The target was a DUF6968 domain-containing protein.

Target sequence: MGESLQLGSIIATRKLTFTHADASVEAVTLMIGVPVSDGADDWICPYLVKAESFQKFFRMTGVDSMQALIHTVSVLQDELSALARKHVGTFQYLDGEDLMLANPLRRSD

Starting nanobody sequence: QVQLVESGGGLVQAEGSLRLSCLVSGDDFSYSAMGWYRQAPGKQREFVARIYFRGTTKYADSVRGRFTISKDNSKKTLYLQMGSLQPEDTAVYYCRLIGGGDYWGQGTQVTVSS

In silico complex, binder last:
């Protein structure tokens, strides 16, 4: 309830599925909200991972709206990995386990 | 839930130094933005310093060059190293964390005597 109100306007969405340890599958929606100023020259970019059985809301910050957004995109892979461990299952995108999310914190070797 | 506990405040003479610590319990420390704010007697709470997810820092003009914010992800601790302290730095210093929620500590008193 309150988390949806804090997300604001949605600027990007990704649909995933989550397969539980018991082989049940549920739909998951990943949403990124519009970056907003917090009034102290900081910017906050909210995101939400929503499934029927769980959800995760978080706010990344930055010195401007671009940095807040870049920070958000850069952590999504790791956040989904953490949720998969916490809820004991796997995410899929387009029937594969490669979620095709950017990870600018990592450099290819 | 997330809790923040400040420590390291106290009485120090002008030109002295102190290091404040803020121990965070709960999830998502490394992704959260953290900062220090202060409130002097008779004044509104004001921004002091902030550190963002990737280590970028921001300081109020009044403390730039004298204070250093840092964090240790393995210890889930935010620090404020305060140097060249002056009586006008006297205040209650608050730690703040923004992530899944917006959290504040209870504050620690810093008093700088002339």

Nothing was assayed; all structures and effects on binding were predicted by a model.

The first trial, Phe53Ala+Arg96Ser, was predicted to be strongly affinity-reducing, and the starting design remained the incumbent. In CDR2, the binder's Phe53 had rested against target Met60, His71 and Val75, while its Arg96 in CDR3 only grazed target Asp38. The variant could not be placed reliably. Taking an aromatic ring off that largely nonpolar patch seemed the likelier cause, but the two replacements were not separated.

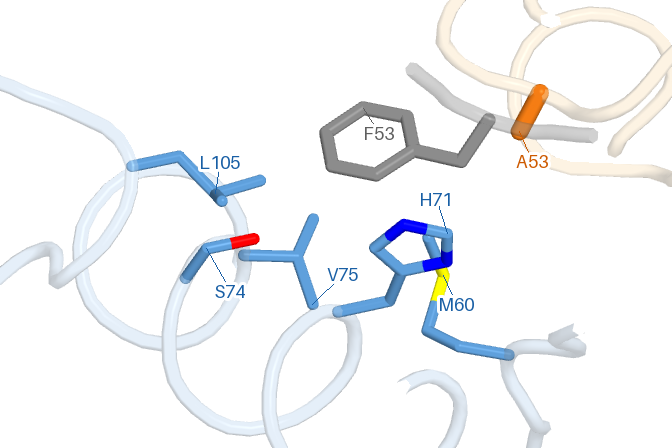
Phe53Ala near target Met60, His71 and Val75, with the old side chain gray, the new one orange and target residues blue. The close-ups each come from a single predicted structure, whose polar contacts are dashed; the description keeps to bonds found in a majority of the models.

The Arg50Ala variant showed essentially unchanged predicted binding and was not kept. Arg50 in CDR2 had formed a salt bridge with target Asp42, whereas alanine found no lasting partner. Binder Ile98 traded target Thr61 for Asp42, binder Ala33 also left Thr61, and binder Gly99 lost its hydrogen bond to the backbone of target Arg59. In this background, the salt bridge appeared dispensable.

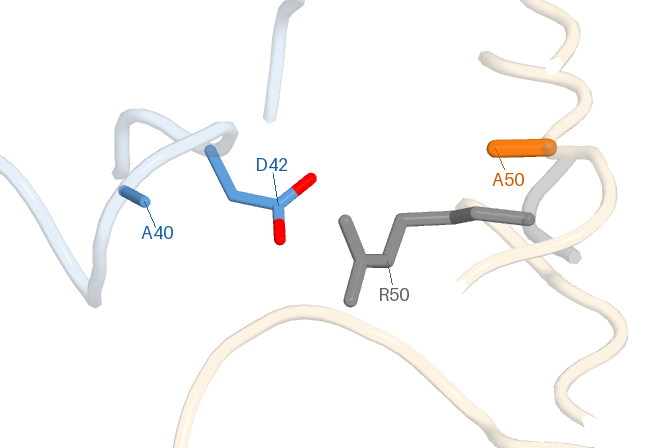
Arg50Ala beside target Ala40 and Asp42.

For the binder carrying Arg54Leu, the modelled association was on par with the incumbent, which stayed. The arginine in CDR2 had lain against target Leu105, and the leucine met target His71 instead. One contact had apparently been exchanged for another of similar worth.

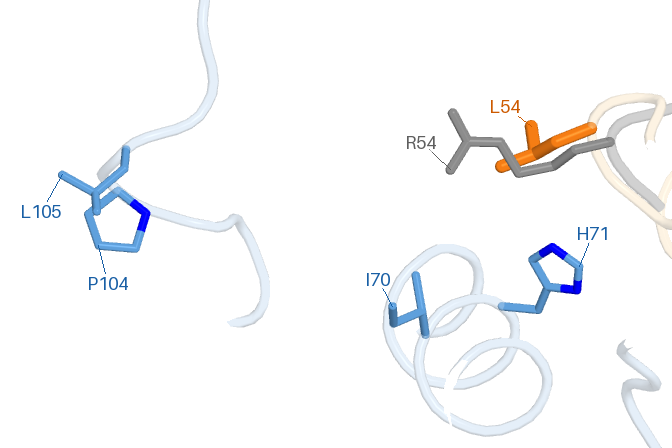
Arg54Leu with target Ile70, His71, Pro104 and Leu105.

Grafting Gly99His onto the incumbent loosened its predicted grip, and the replacement was dropped. The binder's Gly99 in CDR3 had hydrogen-bonded, backbone to backbone, with Arg59 in a target strand. With histidine, no dependable binding mode emerged. Such bonding brings main chains close together, and glycine's small size and conformational freedom probably made that approach easier.

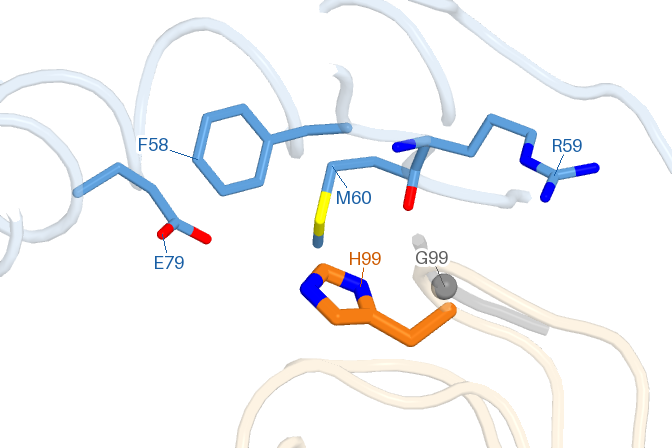
Gly99His alongside target Phe58, Arg59, Met60 and Glu79.

Had Tyr31Glu+Gly99Asp gone ahead, the incumbent would have been by far the better predicted binder, so it was retained. Tyr31 in CDR1 had leaned on target Phe58, Met60, Val75 and Glu79, and binder Gly99 had bonded to target Arg59. The variant had no trustworthy pose. A carboxylate facing nonpolar side chains and another acid was plausibly costly, though losing the glycine could also have accounted for the result.

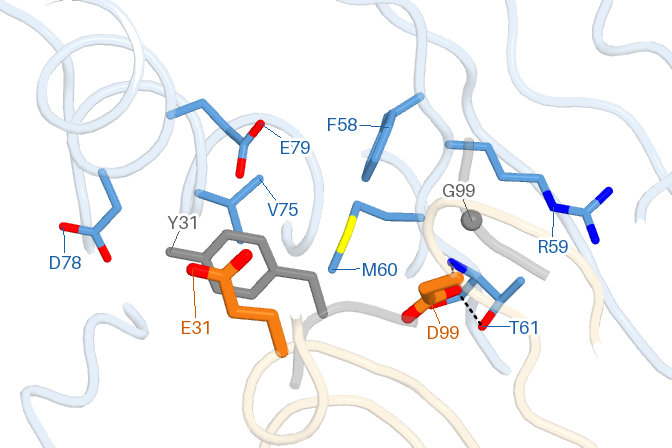
Tyr31Glu+Gly99Asp with target Phe58, Arg59, Met60, Val75 and Glu79.

Tyr31Ile+Gly100Asp was computed to be affinity-enhancing and became the incumbent. The binder's Ile31 kept the tyrosine's contacts with target Phe58 and Met60 while giving up Val75 and Glu79. In CDR3, Gly100 had made a backbone hydrogen bond to target Arg59; Asp100 lay against target Phe57 and Phe58 instead. A compact hydrophobe may have suited the strand surface, and the aspartate offered a side chain where there had been none, but neither could be credited alone.

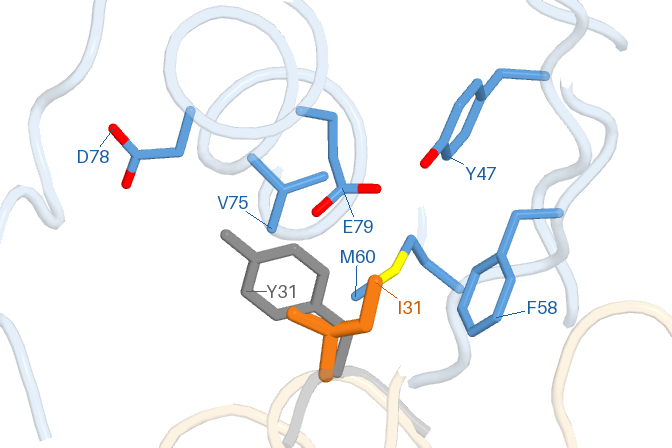
Tyr31Ile near target Phe58, Met60, Val75 and Glu79.

The Asp28Leu variant showed reduced binding in the prediction and was set aside. Asp28 in CDR1 had formed a salt bridge with target Lys56 and touched target Phe58, although it also sat near the like charge of target Glu79. Leucine preserved only the Phe58 contact. The ion pair was apparently worth more than relief from the neighboring acid.

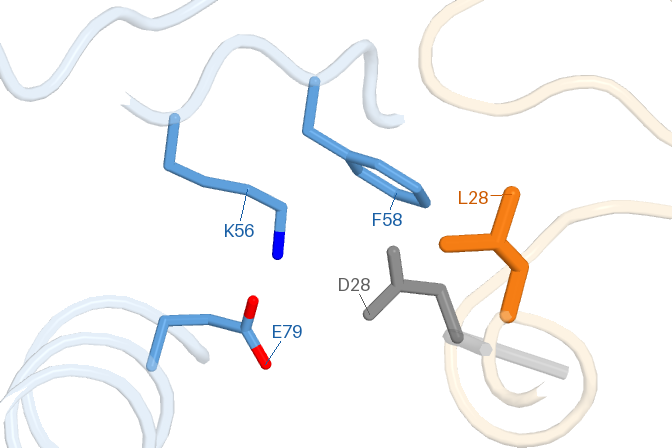
Asp28Leu among target Lys56, Phe58 and Glu79.

With Ile31His+Arg54Tyr, the computed association was disfavored relative to the incumbent, which stood. Binder His31 touched target Phe58 and Met60, as isoleucine had, and added Val75. Binder Arg54 had by now been sitting near the positive charge of target Arg107; the tyrosine settled against target Leu105, as did binder Phe53. These seemingly useful contacts did not explain the loss. Partly burying a polar histidine was one possible cost, though it was not tested alone.

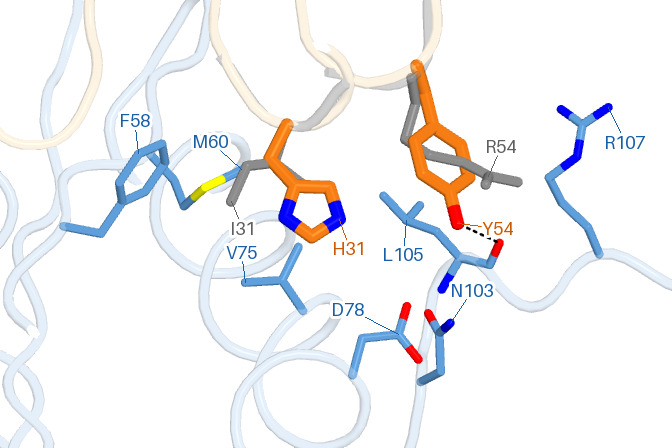
Ile31His+Arg54Tyr with target Phe58, Met60, Val75, Leu105 and Arg107.

Introducing Asp28Ser greatly loosened the incumbent's modelled grip, so the aspartate stayed. Serine could not reproduce the salt bridge to target Lys56, and the variant found no convincing position on the target. It fared worse than leucine had, perhaps because so small a side chain also offered little surface to target Phe58.

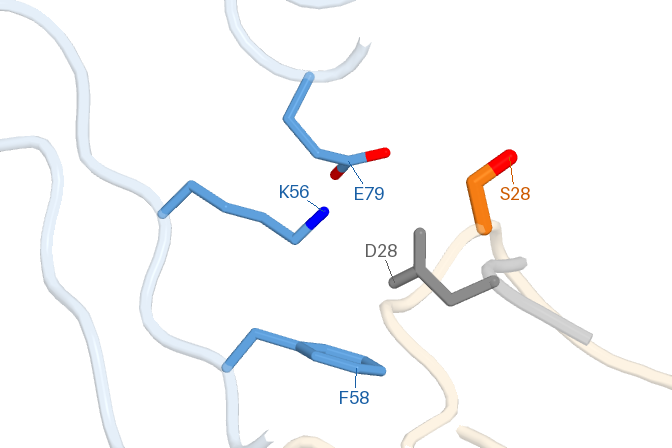
Asp28Ser, laid onto the earlier design's pose, near target Lys56, Phe58 and Glu79.

Adopting Gly99Phe would have given a much poorer predicted binder than the incumbent, and it was not carried forward. The phenylalanine reached target Phe58, and binder Phe53 gained target Leu105. The new residue still hydrogen-bonded through its backbone to target Arg59, but the glycine's bond between the two main chains was gone. As with histidine, a side chain here seemed to disturb the loop's fit, and added nonpolar contact did not compensate.

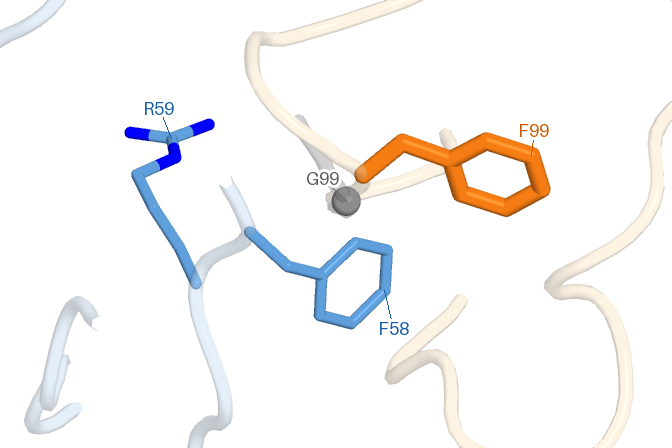
Gly99Phe beside target Phe58 and Arg59.

The prediction for Ile31Leu+Arg96Tyr was strongly affinity-reducing, and the incumbent held. Binder Ile31 had contacted target Phe58 and Met60, and in this background binder Arg96 had a salt bridge with target Asp38. No reliable complex was obtained. Losing that charge looked more drastic than exchanging isoleucine for its isomer, and the earlier pair that removed Arg96 had also fared badly, but neither trial isolated it.

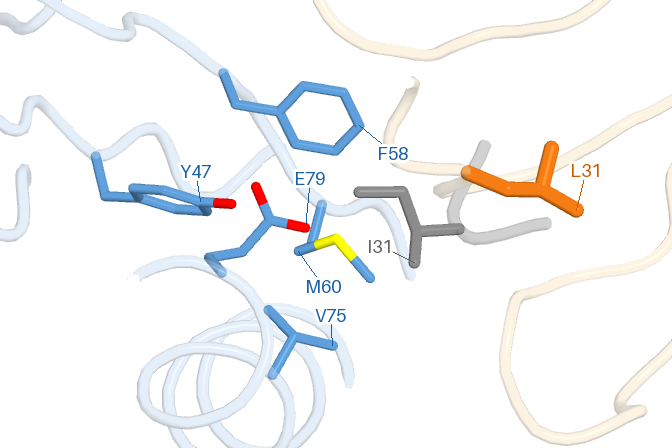
Ile31Leu with target Tyr47, Phe58, Met60 and Val75.

The Gly101Arg variant showed improved predicted binding and took over as incumbent. This CDR3 position made a backbone hydrogen bond to target Arg59 both before and after, so the differences lay elsewhere. Binder Asp102 gained a salt bridge to target Arg59, binder Asp100 gained a backbone hydrogen bond to the same residue, and binder Arg96 paired with target Asp42. Binder Gly99 lost its bond to the Arg59 main chain. The arginine probably acted indirectly, settling the loop into an arrangement whose new polar contacts outweighed that loss.

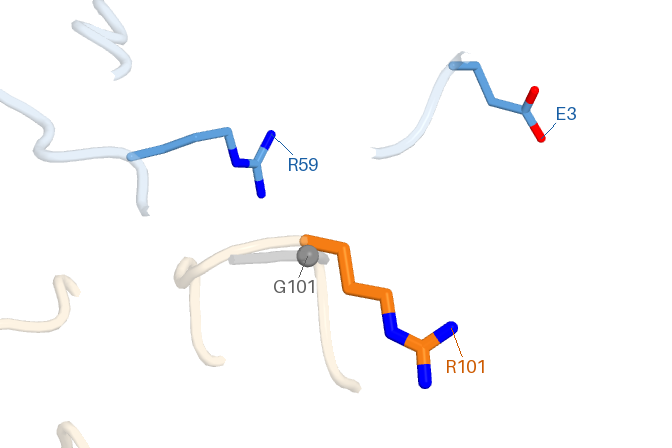
Gly101Arg near target Glu3 and Arg59.

For the binder carrying Tyr52Ile, association was predicted to be favored over the incumbent, which it replaced. Tyr52 in CDR2 had hydrogen-bonded to target Asp42 and covered target Thr61, Gly62 and Val63; isoleucine kept only Thr61 and Gly62. Binder Lys58 came to rest against target Asp41. Meanwhile, target Asp42 lost its close packing with binder Arg50 and its salt bridge with binder Arg96, and binder Thr56 lost a hydrogen bond to target Gln67. A smaller hydrophobe may have seated better on the strand, but the contacts alone did not account for the gain.

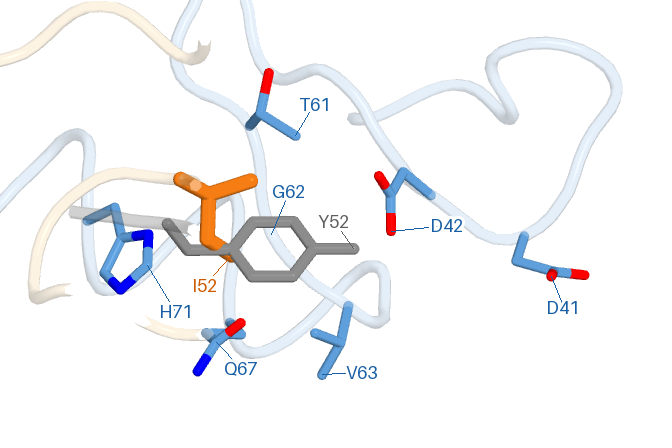
Tyr52Ile with target Asp41, Asp42, Thr61, Gly62 and Val63.

Grafting Arg50Lys onto the incumbent weakened its computed hold, and arginine was retained. Lysine preserved the salt bridge to target Asp42 and even added close contact with it, so the contacts gave no clear reason. Since alanine had been tolerated earlier, the position may have become more selective as its surroundings changed, including the loss of binder Tyr52.

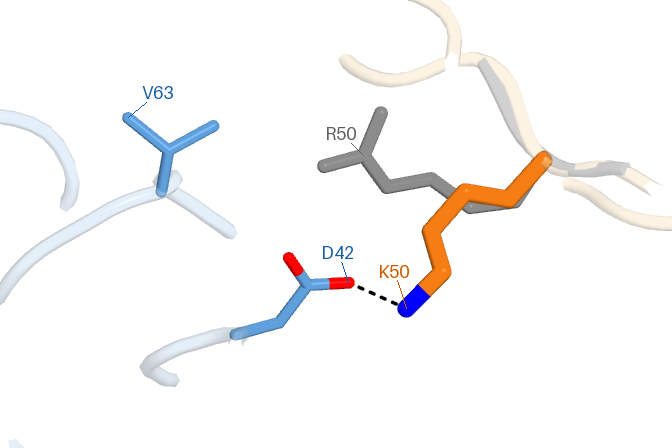
Arg50Lys beside target Asp42 and Val63.

Had Arg101Phe gone ahead, the incumbent would merely have been matched in predicted binding, so nothing changed. Phenylalanine maintained the backbone hydrogen bond to target Arg59 and added a contact with target Met1. The positive charge at binder position 101 thus seemed unnecessary, and touching the target's possibly mobile N terminus brought no evident benefit.

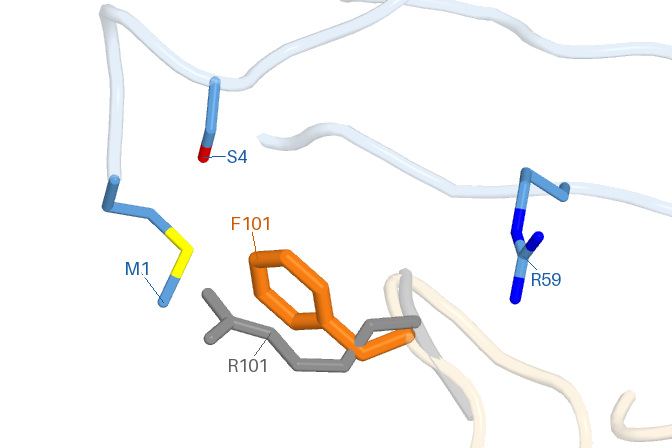
Arg101Phe with target Met1, Ser4 and Arg59.

Arg50Ser+Phe53Trp was modelled as strongly affinity-reducing and was discarded. Binder Arg50 had paired with target Asp42, and binder Phe53 had fitted against target Met60, His71 and Val75. The variant lacked a credible pose. Serine removed the charge, and tryptophan may have been too bulky for a site between strand and helix; either or both could have been responsible.

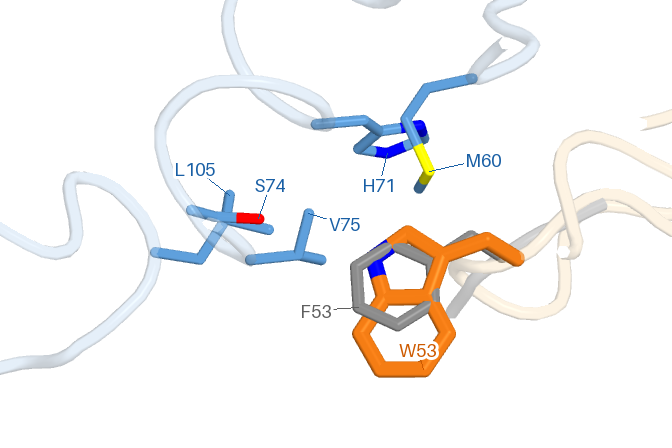
Phe53Trp, laid onto the earlier design's pose, near target Met60, His71 and Val75.

The Gly99Val+Asp100Phe variant showed greatly reduced predicted binding, leaving the incumbent in place. Binder Gly99 had offered a backbone hydrogen bond to target Arg59, and binder Asp100 had touched target Phe57. The new complex was too uncertain to interpret. Valine's branching restricts the backbone, which fitted the poor showing of other Gly99 replacements, although the phenylalanine may have contributed too.

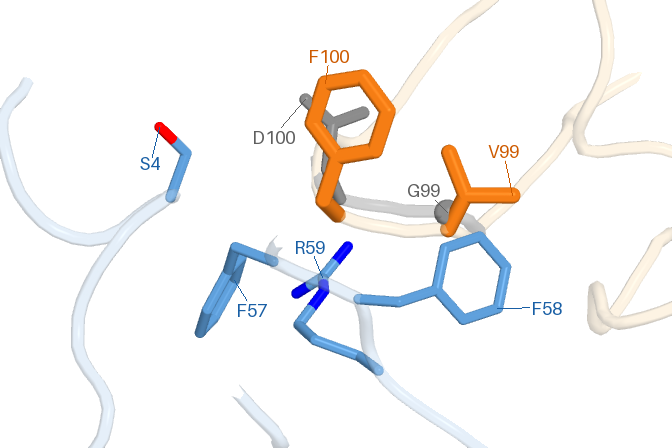
Gly99Val+Asp100Phe, laid onto the earlier design's pose, with target Phe57, Phe58 and Arg59.

With Arg101Tyr, the expected association was on par with the incumbent, and the replacement was not taken up. Tyrosine lay against target Gly2 and Glu3, while the backbone hydrogen bond to target Arg59 persisted. Arginine, phenylalanine and tyrosine thus behaved alike, suggesting that having a side chain to shape the loop mattered more than its particular chemistry.

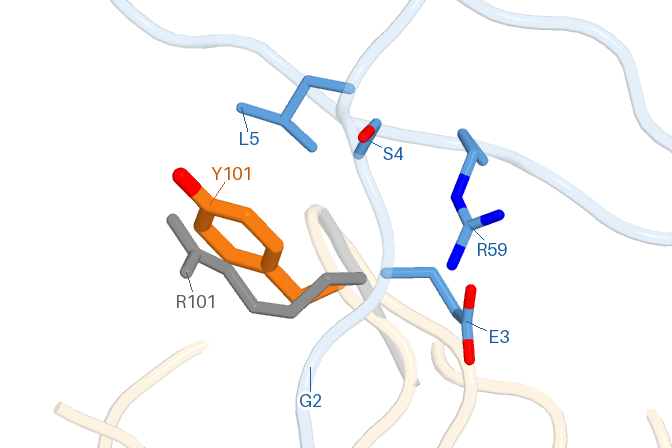
Arg101Tyr near target Gly2, Glu3 and Arg59.

Placing Arg50Phe in the incumbent sharply loosened its predicted grip, and it was rejected. The arginine's salt bridge to target Asp42 was no longer possible, and no well-defined pose remained. Given the earlier tolerance of alanine, lost charge was probably not the whole explanation. A rigid nonpolar ring beside an acidic loop, in a background that had since changed, may have been harder to accommodate.

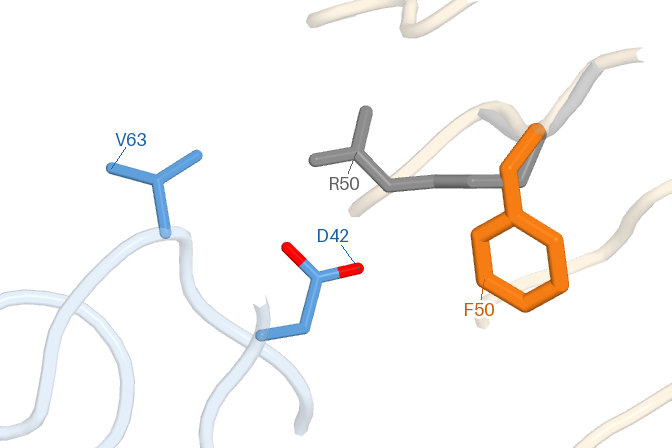
Arg50Phe, laid onto the earlier design's pose, beside target Asp42 and Val63.

The best design overall carried Tyr31Ile+Tyr52Ile+Gly100Asp+Gly101Arg. It was predicted to bind far better than the starting nanobody, with a confidently modelled interface.

Final sequence: QVQLVESGGGLVQAEGSLRLSCLVSGDDFSISAMGWYRQAPGKQREFVARIIFRGTTKYADSVRGRFTISKDNSKKTLYLQMGSLQPEDTAVYYCRLIGDRDYWGQGTQVTVSS

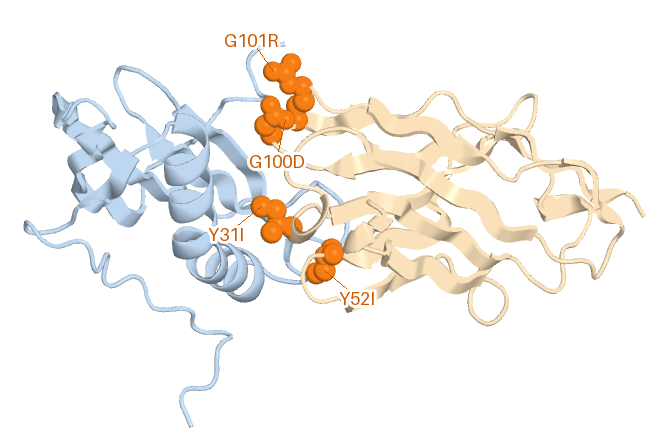
The whole final complex, with the target pale blue, the binder pale orange and side chains that differ from the start as orange spheres.

Taken together, the predictions favored a binder that covered the target strand from Lys56 to Gly62 and the adjoining helix, with complementary charges around the edges. Isoleucine was preferred to tyrosine at binder position 52, over target Thr61 and Gly62. Isoleucine at binder position 31, phenylalanine at 53 and aspartate at 100 also belonged to the favored arrangement, although those positions were only changed in paired replacements. Among the charges, binder Asp28 opposite target Lys56 had the clearest support, and binder Arg50 was preferred opposite target Asp42 in the later background. Binder Lys58 and Asp102 paired with target Asp41 and Arg59, respectively, but were never varied.

In CDR3, the predictions favored glycine at 99 for a close backbone approach to target Arg59, and a side chain at 101, where arginine and the aromatics tried served about equally. They disfavored every replacement tried for binder Gly99, removal of the acid at 28, lysine or phenylalanine at 50 and, less certainly, changes to binder Phe53 or Arg96. Adding bulk simply to touch more of the target did not improve predicted binding.